Researcher: The target is a RelE/ParE family toxin from Turicimonas muris: MKYTVIVSEEALEDIQAVFHYISDKECLPATARRWVDSLETAVNALNYQPYRYPQYEIQIPGVSSLRKLVVGKYLVLYTVDDSKQLVSVFRVISSRRDIASLLDGELSESR

The starting binder is a nanobody, numbered sequentially along its chain: EVQLVESGGGLVEAGGSLRLSCVASGLTISRYNMAWFRQVPGQEREFVSHIRWLGGGTYYADSVKGRFTISRDNAKNAMYLQMNELKPDDTAVYYCAAIPLRVYNRDDPDAYLFWGQGTQVTVSS

In silico complex, binder last:
């Protein structure tokens, strides 16, 4: 079975932010390019057997069960919708951070 | 209207080189991920190469890796495919294509929105 793989606007921004953090802030442009290459390859490969990666342990109200894929020090969090044959990447976060912590920060910022 | 126009195909002996060009109009290529596909009559379109907007990442099918090089020139609104060490198995119609940034199906021709008309590459043994 072949799936369409779409990255959310928020996740696309996450990817850009990680790339620029590694490239510009850490001054490691070759490492940033390797990370983006690994990410793109891993996300593209979710078009086939997207259930092969484990579920993410944190439940988020209003969000379907998330799965996690590791790329370097980052997690790619995604959902699978079999009725639409669609993989949706929700966010890309540091593996040392959980999504609940990220969402709490976002709610604080919106105030 | 969007047009992608390929050029640079032709007949070449095995071991030779060709450079394909794809010039876009009605579309700014720097705002898309771009790719080359190829097709032999009676077969499905085959992924050849892809170039991303972020980080300049380039990706290749295993069958062409090390021999083909994709590049782009945003000022000319053009994309290129340098094909070296050509083999008879490289004989095909080559197409340039564009895909939205959020769609990550880089090697699936059904995911691409805009296509050129193709240019024939023929490699004689």

Where do they meet?

Modeller: The binder's CDR3 runs along the target's strand from Y3 to V7, while CDR2 lies against helical target residues, including I15, F19 and E40. All structures and binding effects here are computed; no binder has been made or tested.

Researcher: The first round makes the binder edits L101→G and D107→T. L101 grazes the target's L12, and D107 its N44 and N47. Is the pair expected to enhance or reduce affinity?

Modeller: To reduce it greatly, leaving no reliable pose. Such light contacts don't explain that, though glycine may loosen CDR3.

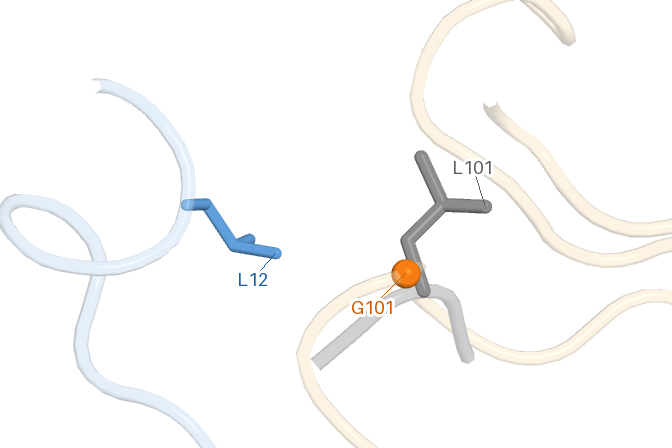
L101→G beside target L12, with old side chains gray, new ones orange and target residues blue. These views use one predicted model apiece and draw its polar contacts as dashes; the discussion ignores those that don't recur across predictions.

Researcher: Next are G57→S and Y104→F. G57 has no steady contact. Y104 pairs backbones with the target's V5 and rests against V5, V7, E40 and V43. Could these cost the binder some grip?

Modeller: No, the predicted grip tightens, and both edits are kept. S57 hydrogen-bonds to the target's D37 and E40, although the binder's Y59 leaves them. F104 keeps the backbone bond and nestles among V7, L12, I15 and V43, a greasy patch that may prefer a ring without a hydroxyl. Either edit could be responsible.

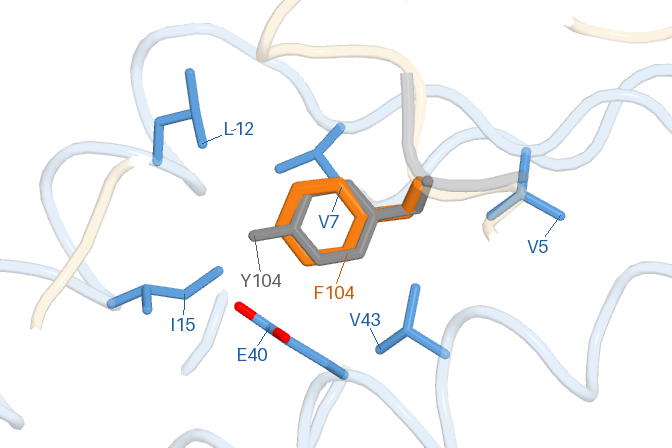
Y104→F among target V5, V7, L12, I15, E40 and V43.

Researcher: Now R52→L and G55→A. R52 forms a salt bridge with the target's E40, and G55 brushes its F19 and R33. True or false: these would favor binding over the running best.

Modeller: True, as predicted, and both carry forward. L52 still leans on E40, without the bridge. A55 contacts F19, R33 and V36, its backbone bonding to R33, and the binder's L54 reaches V36. Filling that space plausibly outweighs the lost bridge and hydrogen bonds from S57 to E40 and R106 to T41.

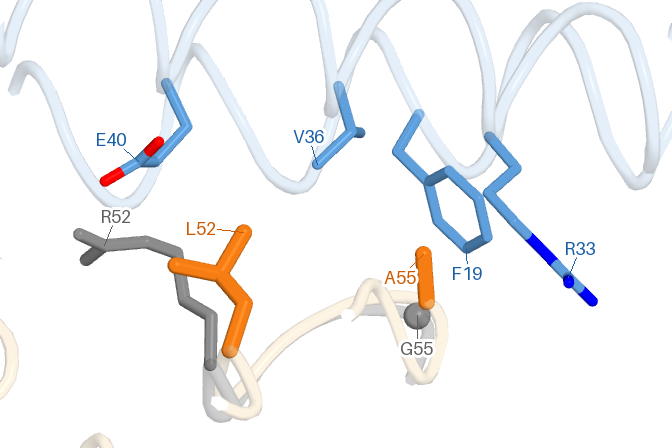
G55→A and R52→L with target F19, R33, V36 and E40.

Researcher: Take R102→V with D107→G. R102 hydrogen-bonds to the backbone of target V7 and lies along I6, V7, E9 and L12; D107 skims N44. Is affinity expected to rise or fall?

Modeller: It is expected to fall steeply, with no dependable pose. Valine lacks arginine's reach and hydrogen-bonding groups, but the glycine may also unsettle the loop.

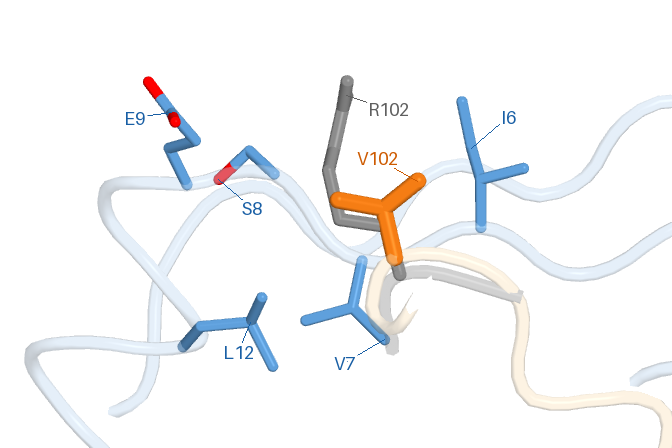
R102→V near target I6, V7, S8, E9 and L12.

Researcher: What about N105→L and D107→N? N105 hydrogen-bonds to the backbone of target Y3 and V5 and sits against T4 and V5; D107 only brushes N44. Could the hold weaken?

Modeller: Yes, the modelled hold weakens drastically, and the pose becomes uncertain. Leucine's side chain cannot hydrogen-bond to a strand edge, a likely cause, though D107 loses its charge too.

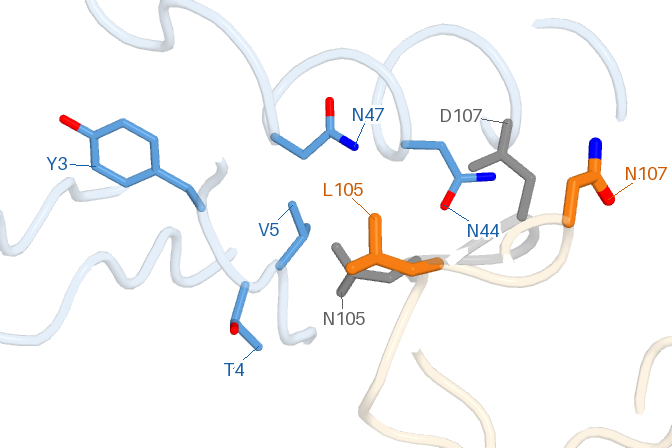
N105→L and D107→N with target Y3, T4, V5, N44 and N47.

Researcher: Then come L54→Q and N105→S. L54 covers the target's I15, Q16, F19 and V36, while N105 bonds to its strand. True or false: the pair would favor binding.

Modeller: False; it is predicted to disfavor binding strongly, and no clear pose emerges. Glutamine brings polarity to a mostly oily surface, and serine may be too short to replace asparagine.

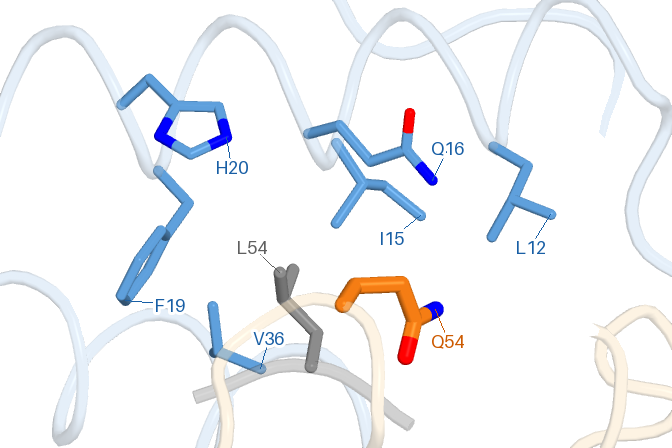
L54→Q near target L12, I15, Q16, F19, H20 and V36.

Researcher: Consider A55→P and N105→D. A55 touches the target's F19 and V36 and bonds to R33; N105 holds Y3 and V5. Are these expected to be enhancing or reducing?

Modeller: Sharply reducing, by prediction, without a trustworthy pose. Aspartate has asparagine's shape but cannot donate hydrogen bonds to backbone carbonyls. Proline could also distort the CDR2 turn.

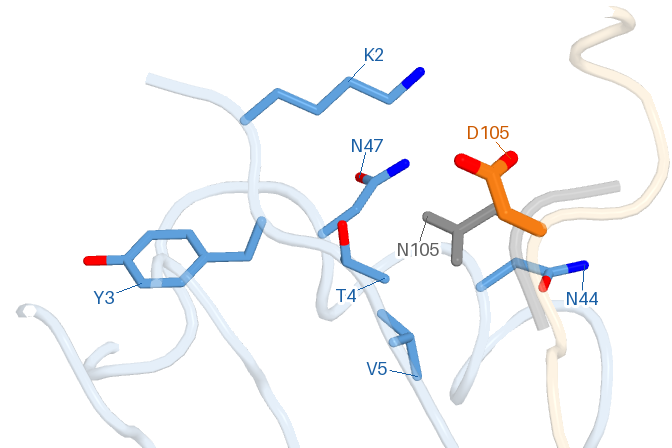
N105→D with target K2, Y3, T4, V5, N44 and N47.

Researcher: This round has F104→V and R106→T. F104 sits among the target's V5, V7, L12, E40 and V43. R106 salt-bridges E40 and bonds through its backbone to N44. Could the binder lose grip?

Modeller: Yes, the computed grip loosens greatly, and the binder has no settled position. Both replacements are shorter, so the patch probably goes underfilled while E40 loses its charge partner.

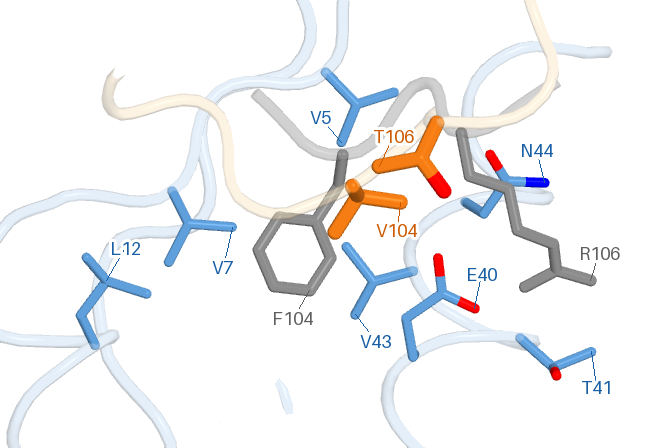
F104→V and R106→T, laid onto the earlier design's pose, with target V5, V7, L12, E40, V43 and N44.

Researcher: Next, Y59→T and R106→N. Y59 rests on the target's D37 and E40, and R106 engages E40 and N44. True or false: binding would benefit.

Modeller: False; predicted binding suffers badly, and the pose is unresolved. Asparagine cannot supply the salt bridge. That seems the likelier cause, since Y59's contacts come and go, but neither edit is isolated.

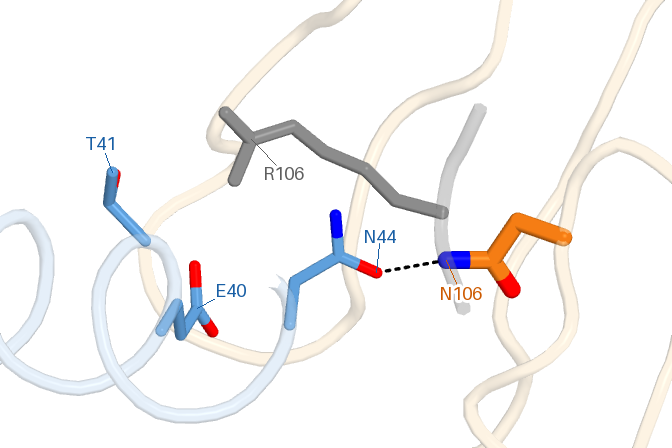
R106→N beside target E40, T41 and N44.

Researcher: How about L54→P and F104→Y? L54 lies over the target's I15, Q16, F19 and V36, and F104 occupies the patch between V5, V7, L12 and V43. Is affinity expected to go up or down?

Modeller: Far down, in the prediction. P54 retains only F19 and V36, and the binder's A55 stops packing against R33 and V36. Y104 keeps its backbone bond but misses L12. The starting design accommodates tyrosine there, so I suspect mainly the proline.

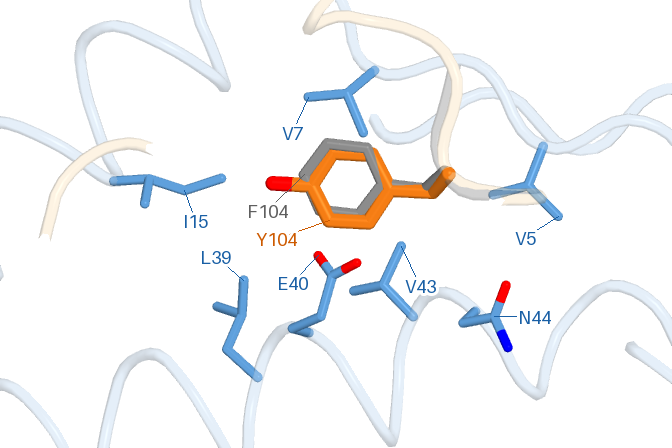
F104→Y among target V5, V7, I15, L39, E40, V43 and N44.

Researcher: Now R102→K and R106→P. R102 bonds to the backbone of target V7, and R106 to E40 and N44. Could these edits loosen the grip?

Modeller: Yes, severely in the model, with no credible pose. Proline removes both a positive charge and a backbone NH, and may bend CDR3. Lysine preserves charge, but its own effect is hidden.

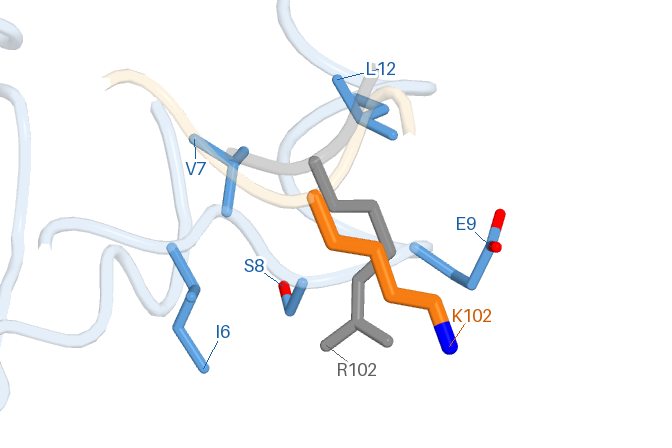
R102→K near target I6, V7, S8, E9 and L12.

Researcher: Take S57→L with N105→S. S57 hydrogen-bonds to the target's D37, and N105 to Y3 and V5. True or false: this would improve on the running best.

Modeller: False; computed binding is much weaker. S105 lets go of the strand and merely grazes N44. L57 trades the D37 bond for contact with R33 and V36, which A55 no longer packs against. Greasy contact apparently cannot make up for the missing hydrogen bonds.

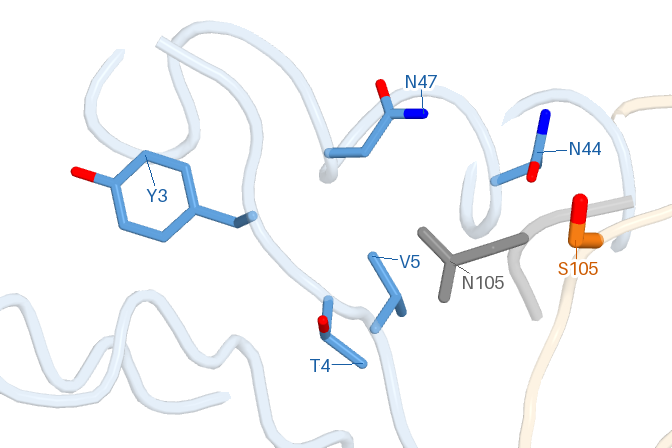
N105→S with target Y3, T4, V5, N44 and N47.

Researcher: Then N105→R and D107→N. Again N105 starts against the target's strand, with D107 just reaching N44. Enhancing or reducing?

Modeller: Expected to be heavily reducing, and the pose is in doubt. Arginine can donate hydrogen bonds but is probably too long for asparagine's place. The second edit may contribute.

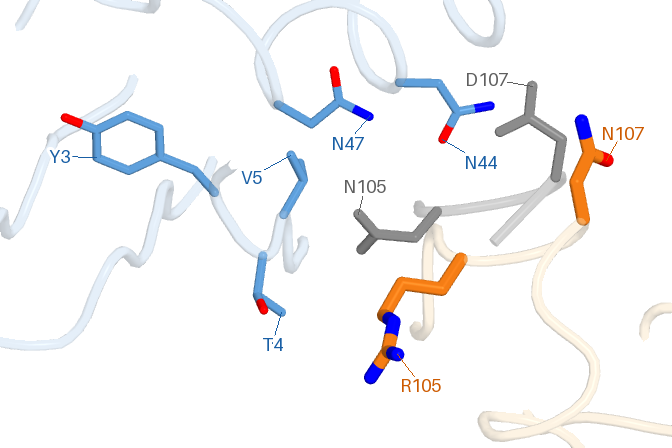
N105→R and D107→N with target Y3, T4, V5, N44 and N47.

Researcher: Consider R102→K and F104→G. These residues pair backbones with the target's V7 and V5, and both touch L12. Could the binder's hold suffer?

Modeller: Yes, the predicted hold is far weaker, with no convincing pose. Glycine removes the whole ring and adds flexibility where the backbones pair, which could suffice whatever lysine does.

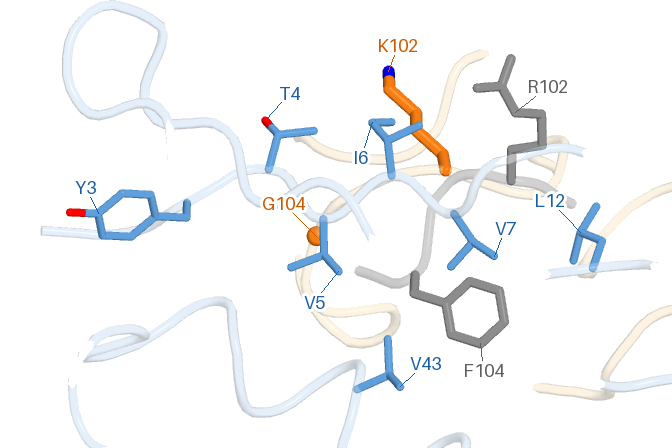
R102→K and F104→G, laid onto the earlier design's pose, with target Y3 through V7, L12 and V43.

Researcher: Next are R31→N and L101→K. R31, in CDR1, has no lasting contact, and L101 only skims the target's L12. True or false: these would favor binding.

Modeller: True, by prediction, and both join the running best. N31 stays clear of the target, while K101 settles against L12, presumably through its hydrocarbon stretch. The binder's L54, A55 and Y59 each shed some packing, so contacts explain the gain only partly.

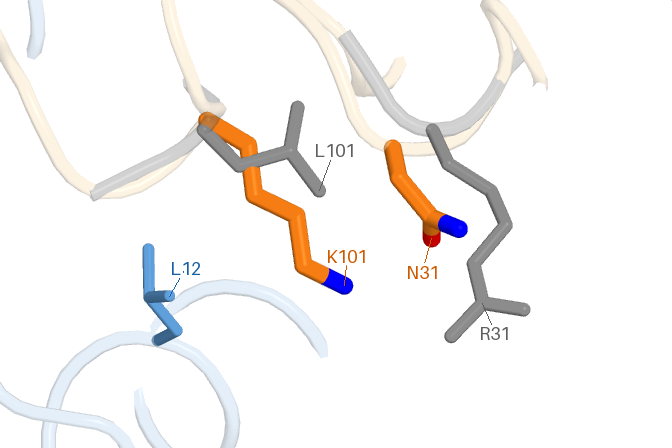
L101→K and R31→N, with target L12.

Researcher: What about G56→N and S57→Y? G56's backbone bonds to the target's R33, and S57 bonds to D37. Is affinity expected to gain or lose?

Modeller: It is expected to lose a great deal. Y57 still bonds to D37 and adds packing there and on V36, but N56 loses R33 and the binder's A55 leaves V36. This turn may need small residues, despite some contacts regained by the binder's R102.

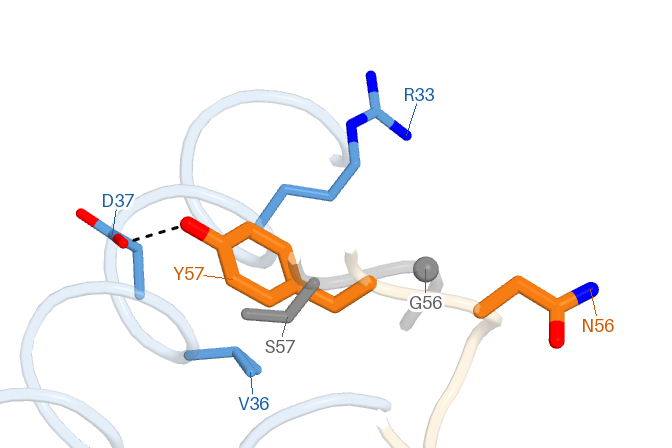
S57→Y and G56→N with target R33, V36 and D37.

Researcher: Now L52→E and W53→M. In the running best, L52 leans on the target's E40 and W53 on its L12. Could these cost some grip?

Modeller: Yes, the modelled grip slackens greatly. E52 puts a negative charge beside E40, likely repelling it, and M53 finds no steady contact. The binder's Y59 gains a hydrogen bond to E40, but its L54 slips from F19 and its F104 stops packing against V5.

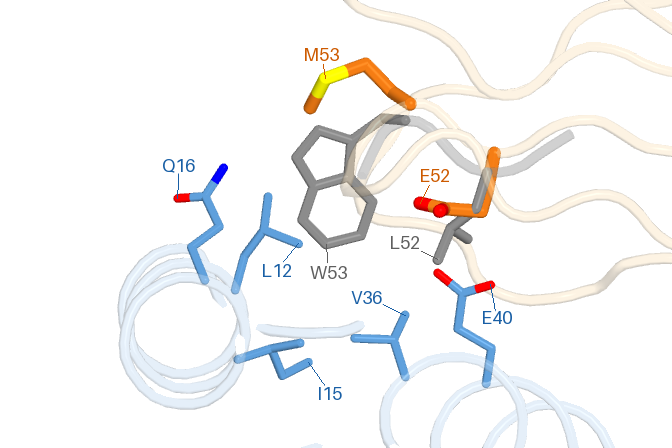
L52→E and W53→M with target L12, I15, Q16, V36 and E40.

Researcher: Take R102→W with R106→Q. R102 now just pairs backbones with the target's V7; R106 salt-bridges E40 and bonds to N44. True or false: the pair would favor binding.

Modeller: False; it is predicted to disfavor binding substantially. W102 preserves the backbone bond, whereas Q106 loses E40 and only brushes N44, and the binder's N105 stops packing against V5. That points toward position 106, though tryptophan may share the cost.

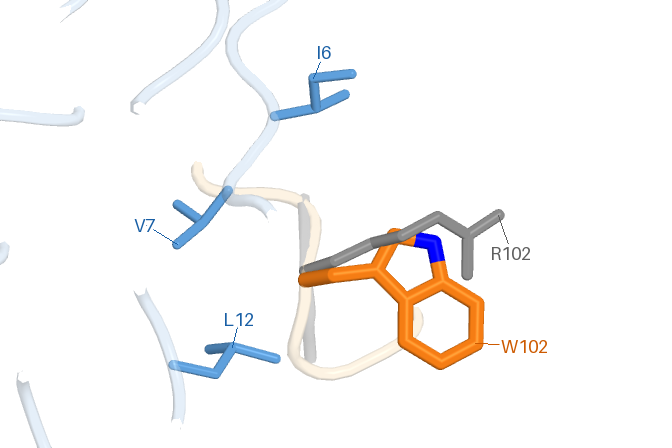
R102→W near target I6, V7 and L12.

Researcher: Which design comes out best overall?

Modeller: The one carrying R31→N, R52→L, G55→A, G57→S, L101→K and Y104→F. It has a confident modelled interface and is predicted to bind far better than the start: EVQLVESGGGLVEAGGSLRLSCVASGLTISNYNMAWFRQVPGQEREFVSHILWLAGSTYYADSVKGRFTISRDNAKNAMYLQMNELKPDDTAVYYCAAIPKRVFNRDDPDAYLFWGQGTQVTVSS

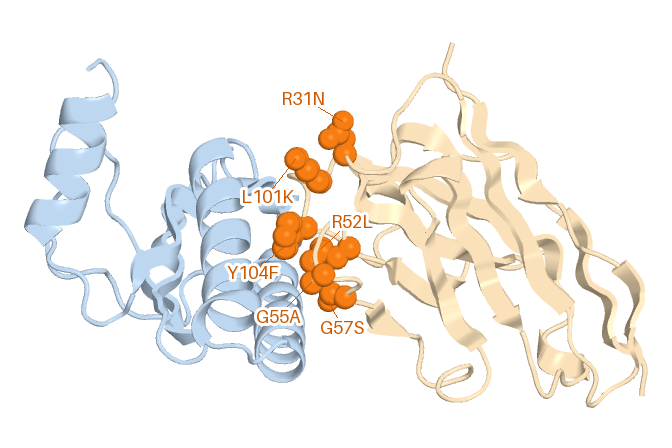
The final complex, with the target pale blue, the binder pale orange and side chains that differ from the start as orange spheres.

Researcher: So what does this target want from a binder?

Modeller: The predictions favor a CDR3 that pairs with the target's strand through the backbone at 102 and 104. They favor phenylalanine at 104 for the hydrophobic patch, asparagine at 105 for the backbone of Y3 and V5, and arginine at 106 for E40. The binder's K101 rests on L12, and its D108 salt-bridges K2.

In CDR2, they favor nonpolar L52, W53 and L54 against the helices, then small A55, G56 and S57 beside the target's R33, V36 and D37. They argue against negative charge near E40, prolines in these loops, bulk at 56 and 57, shrinking 104, and replacing N105 or R106. Since edits come in pairs, each single-position preference remains an inference.